# Fitting a minibinder to the acidic face of a bacterial calcium binding protein

A glutamate projected from a helix of the target, a bacterial calcium binding protein, and met tyrosine and arginine side chains from a 94-residue minibinder. Around it lay more acidic residues and scattered nonpolar patches, all facing the binder's third and fourth helices.

Target sequence: MSRSKRATIDALIAEATVDCYNDSECVTGFYTMLEDNLAVPFRTAVLGVDVTVTGVDLGVDDQITAVCTRDRAKQRVPVLDLPLPTPPPDGVQWIDAYRHWLRGM

Starting binder sequence: MVMEENRRLVREYGPPHIREAYEKYVKERDKVEDKEYEEYKRQVDERLLKLLRQLEAAIKAGDKAKADELKRKIVKFLKVRAEKFKYIKKKLNQ

Computed backbone of the complex, before any changes:
């Protein structure tokens, strides 16, 4: 990863985790950044099925999930496993920062 | 009491968006009625008090740049902890 891209990701991590003192608070911090900044709704394909992503949710297992819908069905997909469309929605830099923070744990 | 001092400082120095964030935080914090989280509530309120006292000091010193920085930190702090308590409540309902 380039120095410039790493510096950008580090700044996003610092912003999402400001004043956090445990991992659960940090995950909640990233959740708030995604809730505020990930442009929804958007469409994507999960296992070949077209779905609409309508938002993010924070599960009881400290996992940030994308809320995916099709017709009357709803399913939560871990946000780090969510396939992204081309072009990606605004706000995906926060998913990238969250992924990078988890790897550095 | 730390909670009473936090309320006073928010009322005295908090612009409307901080007051709104504070009320949401208190609402979500108070929904968690589990004794295991009482120490965490106390710690969060003490951390908030430190930020609010820094805001008071910056305002009294006329340091507008510092006061504006602290206002942003306080709003973010309150939002994250409101969501944290909302999450804790969901976990306790399992």
């Amino acid at each position: 990863m380039s120095r410039s891209k790493r510096a950008t990701i580090d700044a996003l991590i610092a912003e999402a985790t400001v004043d956090c003192y445990n991992d659960s608070e940090c995950v909640t911090g990233f959740y708030t950044m995604l809730e505020d900044n990930l442009a929804v709704p958007f469409r994507t394909a999960v296992l070949g099925v077209d779905v609409t992503v309508t938002g993010v949710d924070l599960g009881v297992d400290d996992q940030i999930t994308a809320v995916c819908t099709r017709d009357r069905a709803k399913q939560r997909v871990p946000v780090l496993d969510l396939p992204l469309p081309t072009p990606p929605p605004d706000g995906v830099q926060w998913i990238d920062a969250y992924r990078h923070w988890l790897r550095g744990m | 009491m730390v909670m009473e001092e936090n309320r006073r400082l928010v009322r005295e120095y908090g612009p409307p968006h901080i007051r709104e964030a504070y009320e949401k935080y208190v609402k979500e914090r108070d929904k968690v009625e589990d004794k295991e989280y009482e120490e965490y509530k106390r710690q969060v309120d003490e951390r908030l008090l430190k930020l609010l006292r820094q805001l008071e000091a910056a305002i009294k010193a006329g340091d507008k740049a510092k006061a504006d920085e602290l206002k942003r930190k306080i709003v973010k702090f309150l939002k994250v902890r409101a969501e944290k308590f909302k999450y804790i409540k969901k976990k306790l309902n399992q």

All structures and effects on binding described here were computed, and none was measured in a laboratory. Each variant carried one change to the best design so far.

## The helical face, from target Glu25 to Glu35

V44K put a lysine on the binder's third helix, where Val44 had only grazed that glutamate, target Glu25. Relative to the starting design, the change made the predicted interaction far weaker. The variant could not be placed reliably on the target, so there were no contacts to explain the loss, and Val44 stayed.

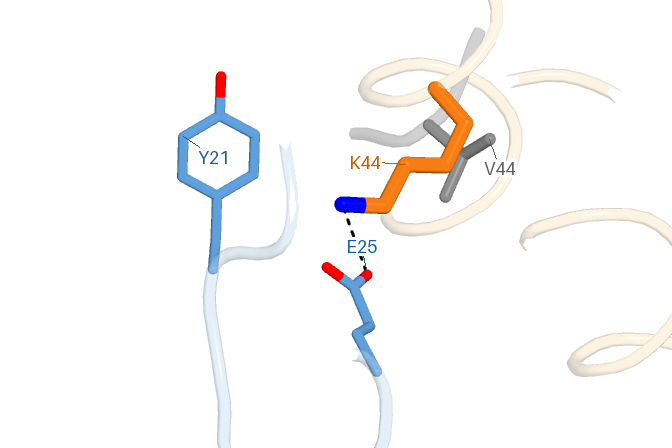
V44K near target Tyr21 and Glu25, with the old side chain in gray, the new one in orange and target residues in blue. In every panel, a dashed line is a polar contact in that particular model; the description keeps to bonds found in a majority of the models.

On the binder's fourth helix, E83N replaced a glutamate that rested against target Tyr31 and Thr32, close to the negative charge of Glu35. The prediction was that this strengthened binding greatly. Asn83 still lay against Tyr31 and now hydrogen-bonded to Thr32 and Glu35, while binder Lys76 gained a bond to the backbone of target Glu15. The neutral amide probably turned a repulsion into a good polar fit. E83N was carried forward.

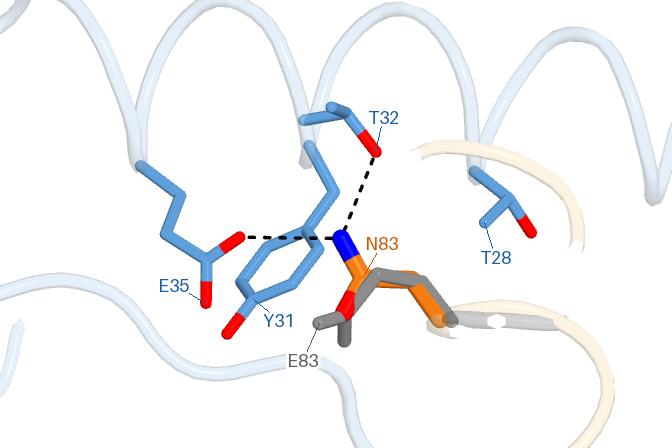
E83N beside target Tyr31, Thr32 and Glu35.

N83M exchanged that asparagine, with its hydrogen bonds to target Thr32 and Glu35, for methionine. By the model's reckoning, this variant bound far more weakly than the best design so far. Met83 leaned on target Thr28 and Tyr31 without hydrogen bonding, and binder Lys76, Lys90 and Gln94 each lost a contact, though Lys76 picked up target Ala16. Nonpolar packing apparently could not replace the polar fit.

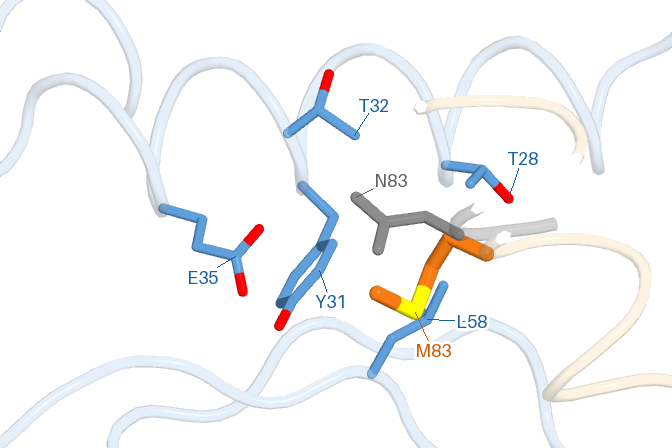
N83M among target Thr28, Tyr31, Thr32 and Glu35.

V80L enlarged a fourth-helix valine that nestled against target Thr28, Gly29 and Thr32. Between this variant and the best design so far, neither was the better predicted binder. Leu80 kept Thr28 and Gly29 but left Thr32, and binder Lys76 lost its bond to the target's Glu15 backbone. The patch seemed to accept either aliphatic side chain, and valine remained.

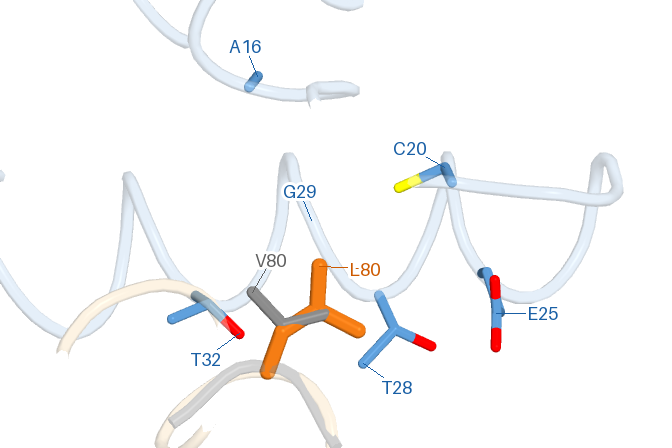
V80L facing target Thr28, Gly29 and Thr32.

## The target's Asp19 loop and Leu58 strand

R47M removed the charge from a third-helix arginine that formed a salt bridge with target Glu25, lay against Tyr21 and hydrogen-bonded to the Asp19 backbone. The change was expected to weaken binding severely. Met47 retained only the Tyr21 contact, and binder Lys76 lost a salt bridge to target Glu15. Methionine can mimic the greasy stem of arginine, so the missing charged tip was the likely cause.

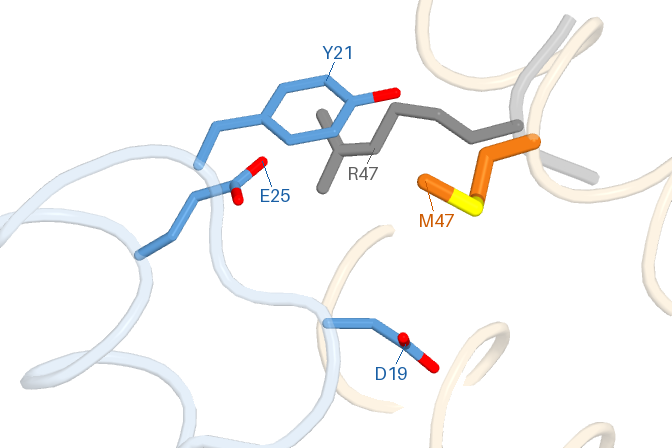
R47M with target Asp19, Tyr21 and Glu25.

R81S shortened a fourth-helix arginine that also paired with target Glu25 and bonded to the Asp19 backbone. In the model, its basic effect was to reduce binding sharply. Ser81 made no lasting contact with the target, presumably because its hydroxyl could not reach across the gap.

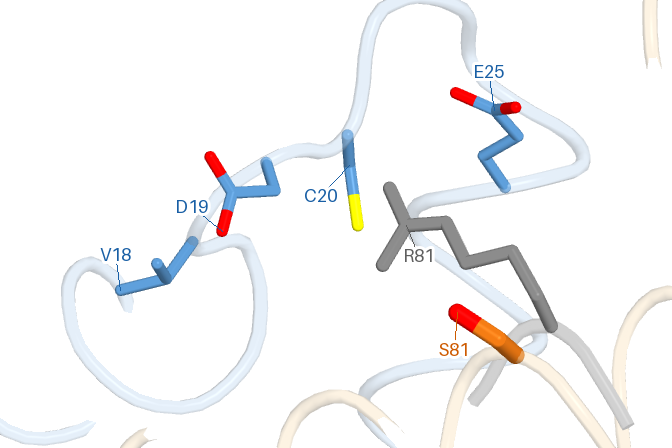
R81S near target Asp19 and Glu25.

Toward the end of the fourth helix, K90V replaced a lysine that formed a salt bridge with target Asp57, bonded to the Leu58 backbone and touched Val60. Compared with the best design so far, the computed interaction was neither stronger nor weaker. Val90 merely brushed Val60. The lysine's polar contacts may have been worth little at this edge, where water could compete for them, but with no gain Lys90 stayed.

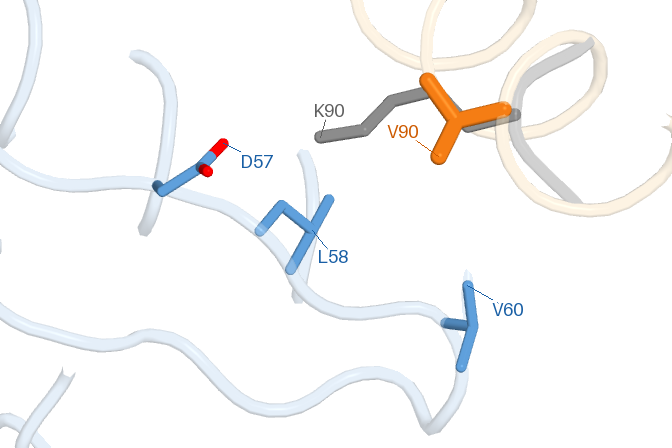
K90V alongside target Asp57, Leu58 and Val60.

R81G removed the whole side chain that linked binder position 81 to target Glu25 and Asp19. The model suggested that this weakened binding. Gly81 had no stable hold on the target, and binder Arg47 lost its bond to the Asp19 backbone, although binder Lys84 settled against Glu25. As with serine, lost reach was a plausible cause, though the contacts did not clearly explain why glycine cost less.

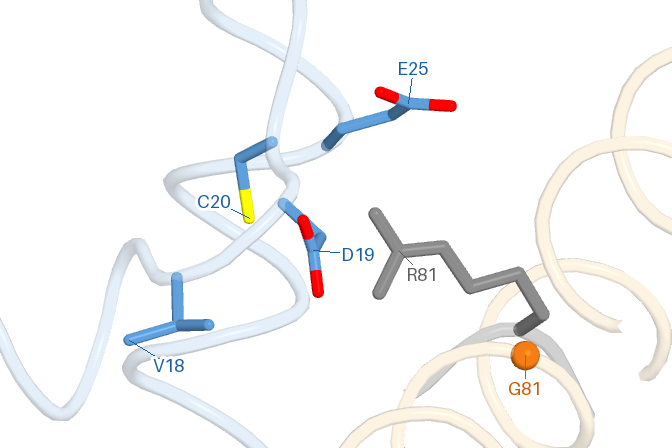
R81G opposite target Val18, Asp19, Cys20 and Glu25.

Y87E replaced a fourth-helix tyrosine that spread over target Leu58, Gly59, Val60 and Asp62, hydrogen-bonding to the last two. By the model's reckoning, the variant bound about as well as the best design so far. Glu87 kept the Leu58 contact and a bond to the Asp62 backbone, but sat near that residue's negative charge. A new salt bridge from binder Lys84 to Asp62 may have offset the repulsion. The change was not kept.

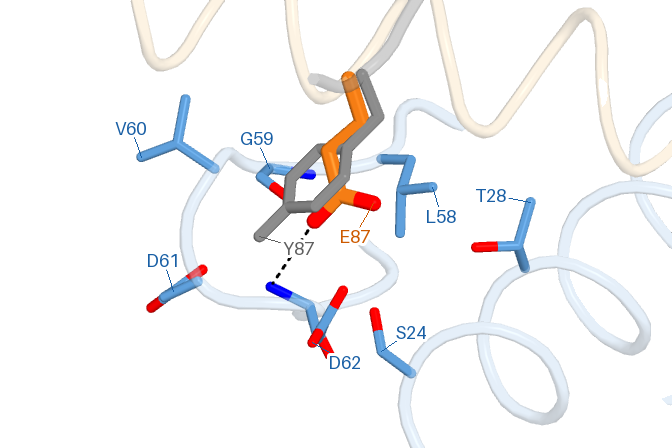
Y87E beside target Leu58, Gly59, Val60 and Asp62.

## Around target Glu25

V44H placed a histidine ring on the third helix, where Val44 had no persistent target contact in the best design so far. Of the two, the design with valine was the better predicted binder by a wide margin. His44 only skimmed target Glu25, which explained little. Since lysine had also fared badly, larger polar side chains here may have disturbed the binder's own packing or the neighbors that engaged Glu25.

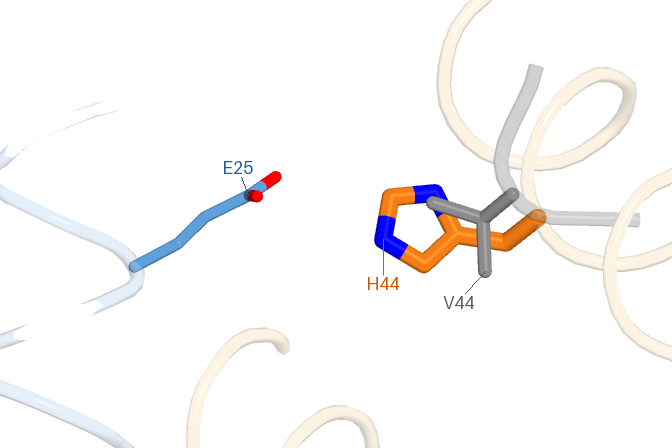
V44H near target Glu25.

R81Q substituted a neutral amide for the binder arginine that held target Glu25 and the Asp19 backbone. This change was expected to leave binding much as it was. Gln81 gave up Asp19 but hydrogen-bonded to Glu25, while binder Lys76 traded its salt bridge with target Glu15 for a bond to the Ala16 backbone. Taken with serine and glycine, this implied that reaching Glu25 mattered more than carrying a charge. Arg81 was retained.

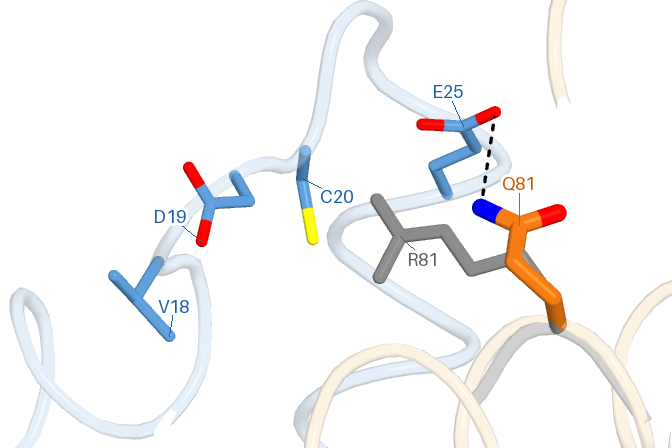
R81Q with target Asp19 and Glu25.

Y40N shortened a third-helix tyrosine that both pressed against target Glu25 and hydrogen-bonded to it. What this did, in the prediction, was reduce binding steeply. Asn40 made no consistent target contact, binder Arg47 lost its bond to target Asp19, and binder Val80 came away from target Thr28. Asparagine can donate hydrogen bonds, but it was probably too short to do so from here.

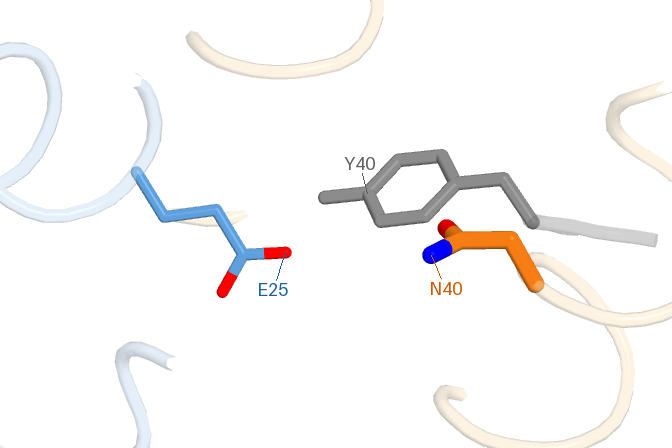
Y40N facing target Glu25.

## Target Val60 and the Thr32 patch

Q94N trimmed a methylene from the binder's terminal glutamine, which rested on target Val60. Relative to the best design so far, the modelled interaction became neither stronger nor weaker. Asn94 made only glancing contact with Val60, suggesting that this packing contributed little, and the change was set aside.

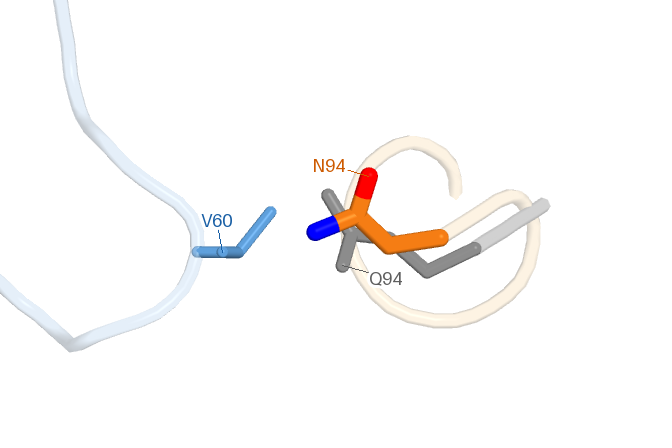
Q94N near target Val60.

N83Q added a methylene to the binder asparagine that lay on target Tyr31 and bonded to Thr32 and Glu35. The prediction was that it weakened binding greatly. Gln83 kept Tyr31 and Glu35 but missed Thr32, and binder Lys90 lost its bond to the target's Leu58 backbone. With the same amide on both side chains, length was the likely difference.

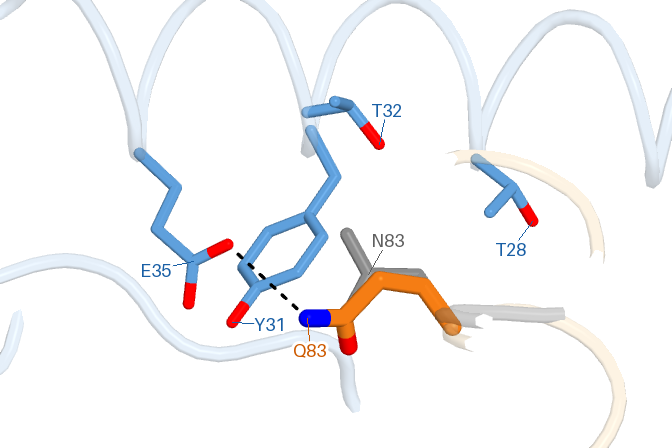
N83Q beside target Tyr31, Thr32 and Glu35.

Q94M gave the binder's terminus a nonpolar side chain in place of the glutamine touching target Val60. As the model judged it, this variant was as good a binder as the best design so far. Met94 also rested on Val60, but extra hydrophobicity seemed to bring nothing at a chain end that was probably mobile. Gln94 stayed.

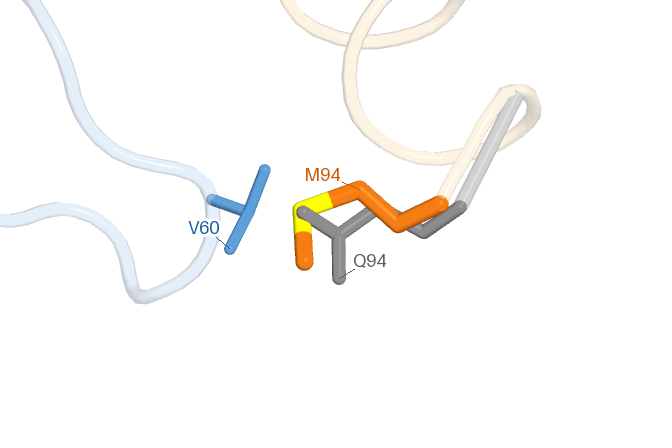
Q94M next to target Val60.

Y87V put a small branched side chain in place of the binder tyrosine that covered target Leu58, Gly59, Val60 and Asp62. Of this variant and the best design so far, the better predicted binder was the variant. Val87 touched only Leu58 and made none of the tyrosine's hydrogen bonds, so contacts alone did not explain the gain. Glutamate had already suggested that the ring was dispensable, and a compact nonpolar group may have let the helix sit more comfortably. Y87V was carried forward with E83N.

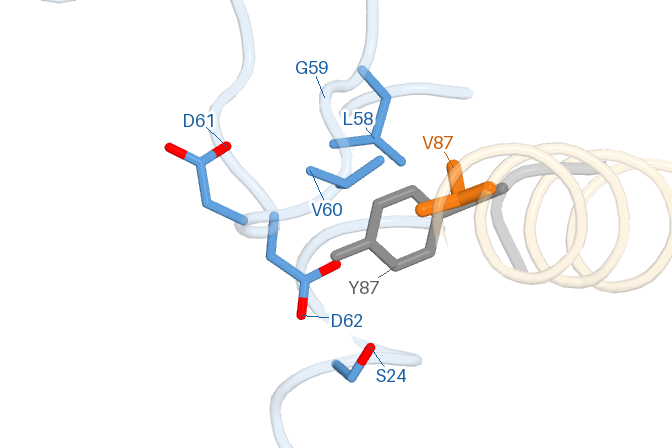
Y87V alongside target Leu58, Gly59, Val60 and Asp62.

## Along the binder's fourth helix

R72K swapped one positive side chain for another where binder Arg72 had no regular contact with the target. Binding was expected to stay about the same. Lys72 likewise stood clear of the target, which probably accounted for the indifference, and arginine remained.

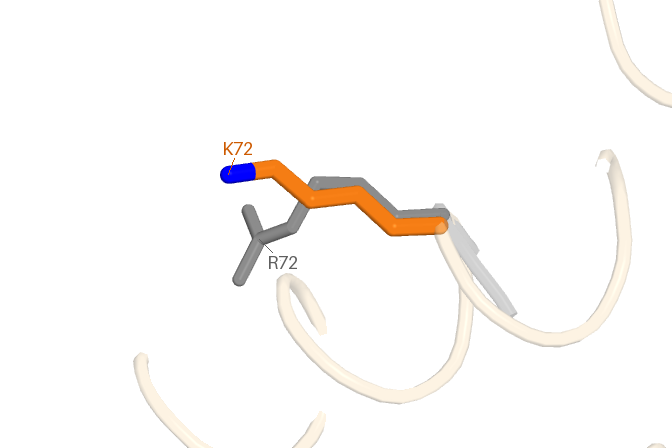
R72K on the binder, with no target residue close enough to be drawn.

N83H introduced a ring in place of the binder asparagine that bonded to target Thr32 and Glu35. Its computed effect was to reduce binding. His83 held Tyr31 and Glu35 but not Thr32, and binder Lys90 lost its bond to target Leu58. New contacts from binder Lys76, Lys79 and Lys84 evidently did not compensate. Of the residues tried here, only asparagine hydrogen-bonded to Thr32, a likely source of its advantage.

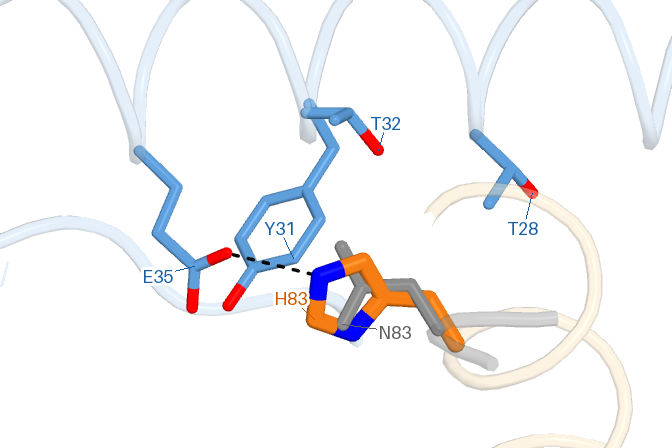
N83H among target Thr28, Tyr31, Thr32 and Glu35.

K73R replaced a binder lysine that scarcely reached target Val18 and Asp19. Relative to the best design so far, it made the predicted interaction stronger. Arg73 formed a salt bridge with Asp19, and binder Lys76 gained a bond to the target's Ala16 backbone, although binder Arg47 lost its bond to the Asp19 backbone. Arginine's longer reach and broad charged tip probably allowed the pairing, and K73R was kept.

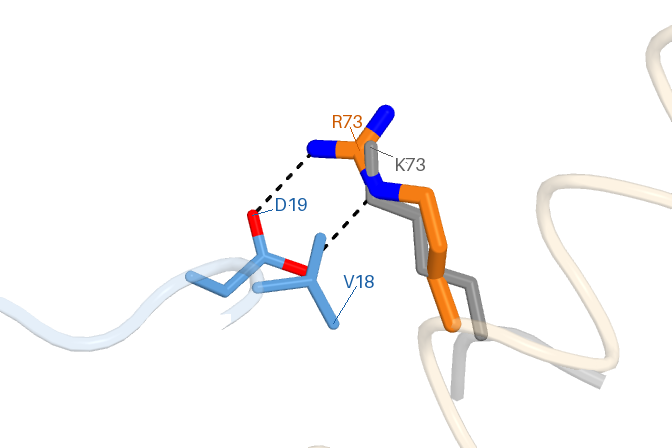
K73R near target Val18 and Asp19.

## The whole interface

The best design overall combined K73R/E83N/Y87V. It was predicted to bind far better than the starting design, and its interface was modelled with confidence.

Final binder sequence: MVMEENRRLVREYGPPHIREAYEKYVKERDKVEDKEYEEYKRQVDERLLKLLRQLEAAIKAGDKAKADELKRRIVKFLKVRANKFKVIKKKLNQ

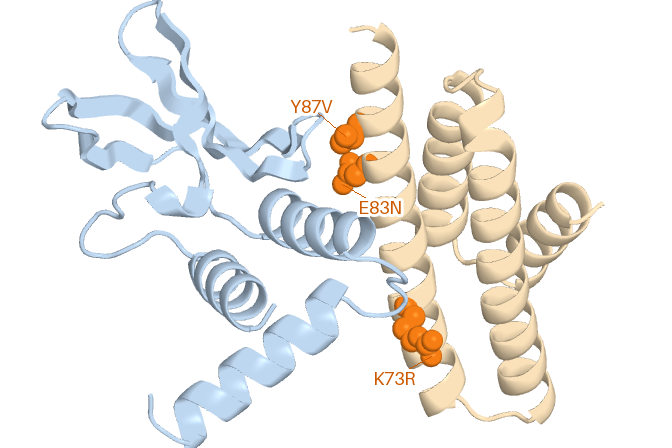
The final complex, with the target in pale blue, the binder in pale orange and the K73R/E83N/Y87V side chains as orange spheres.

The predictions favored a binder that surrounded target Glu25 with long hydrogen-bond donors: Tyr40, Arg47 and Arg81, with glutamine an acceptable substitute at 81. They also favored asparagine at binder position 83, sized to meet both target Thr32 and Glu35, and arginine at 73 to pair with target Asp19. Modest aliphatic side chains suited the packing sites, with valine or leucine at binder position 80 over target Thr28 and Gly29, and valine at 87 against target Leu58. Binder positions 72, 90 and 94 tolerated the changes tried.

The binder features to avoid, according to the same predictions, were short side chains at 40 and 81, methionine in place of the charged arginine at 47, and lysine or histidine in place of Val44. At position 83 they disfavored every larger side chain tried, whether acidic, polar or nonpolar.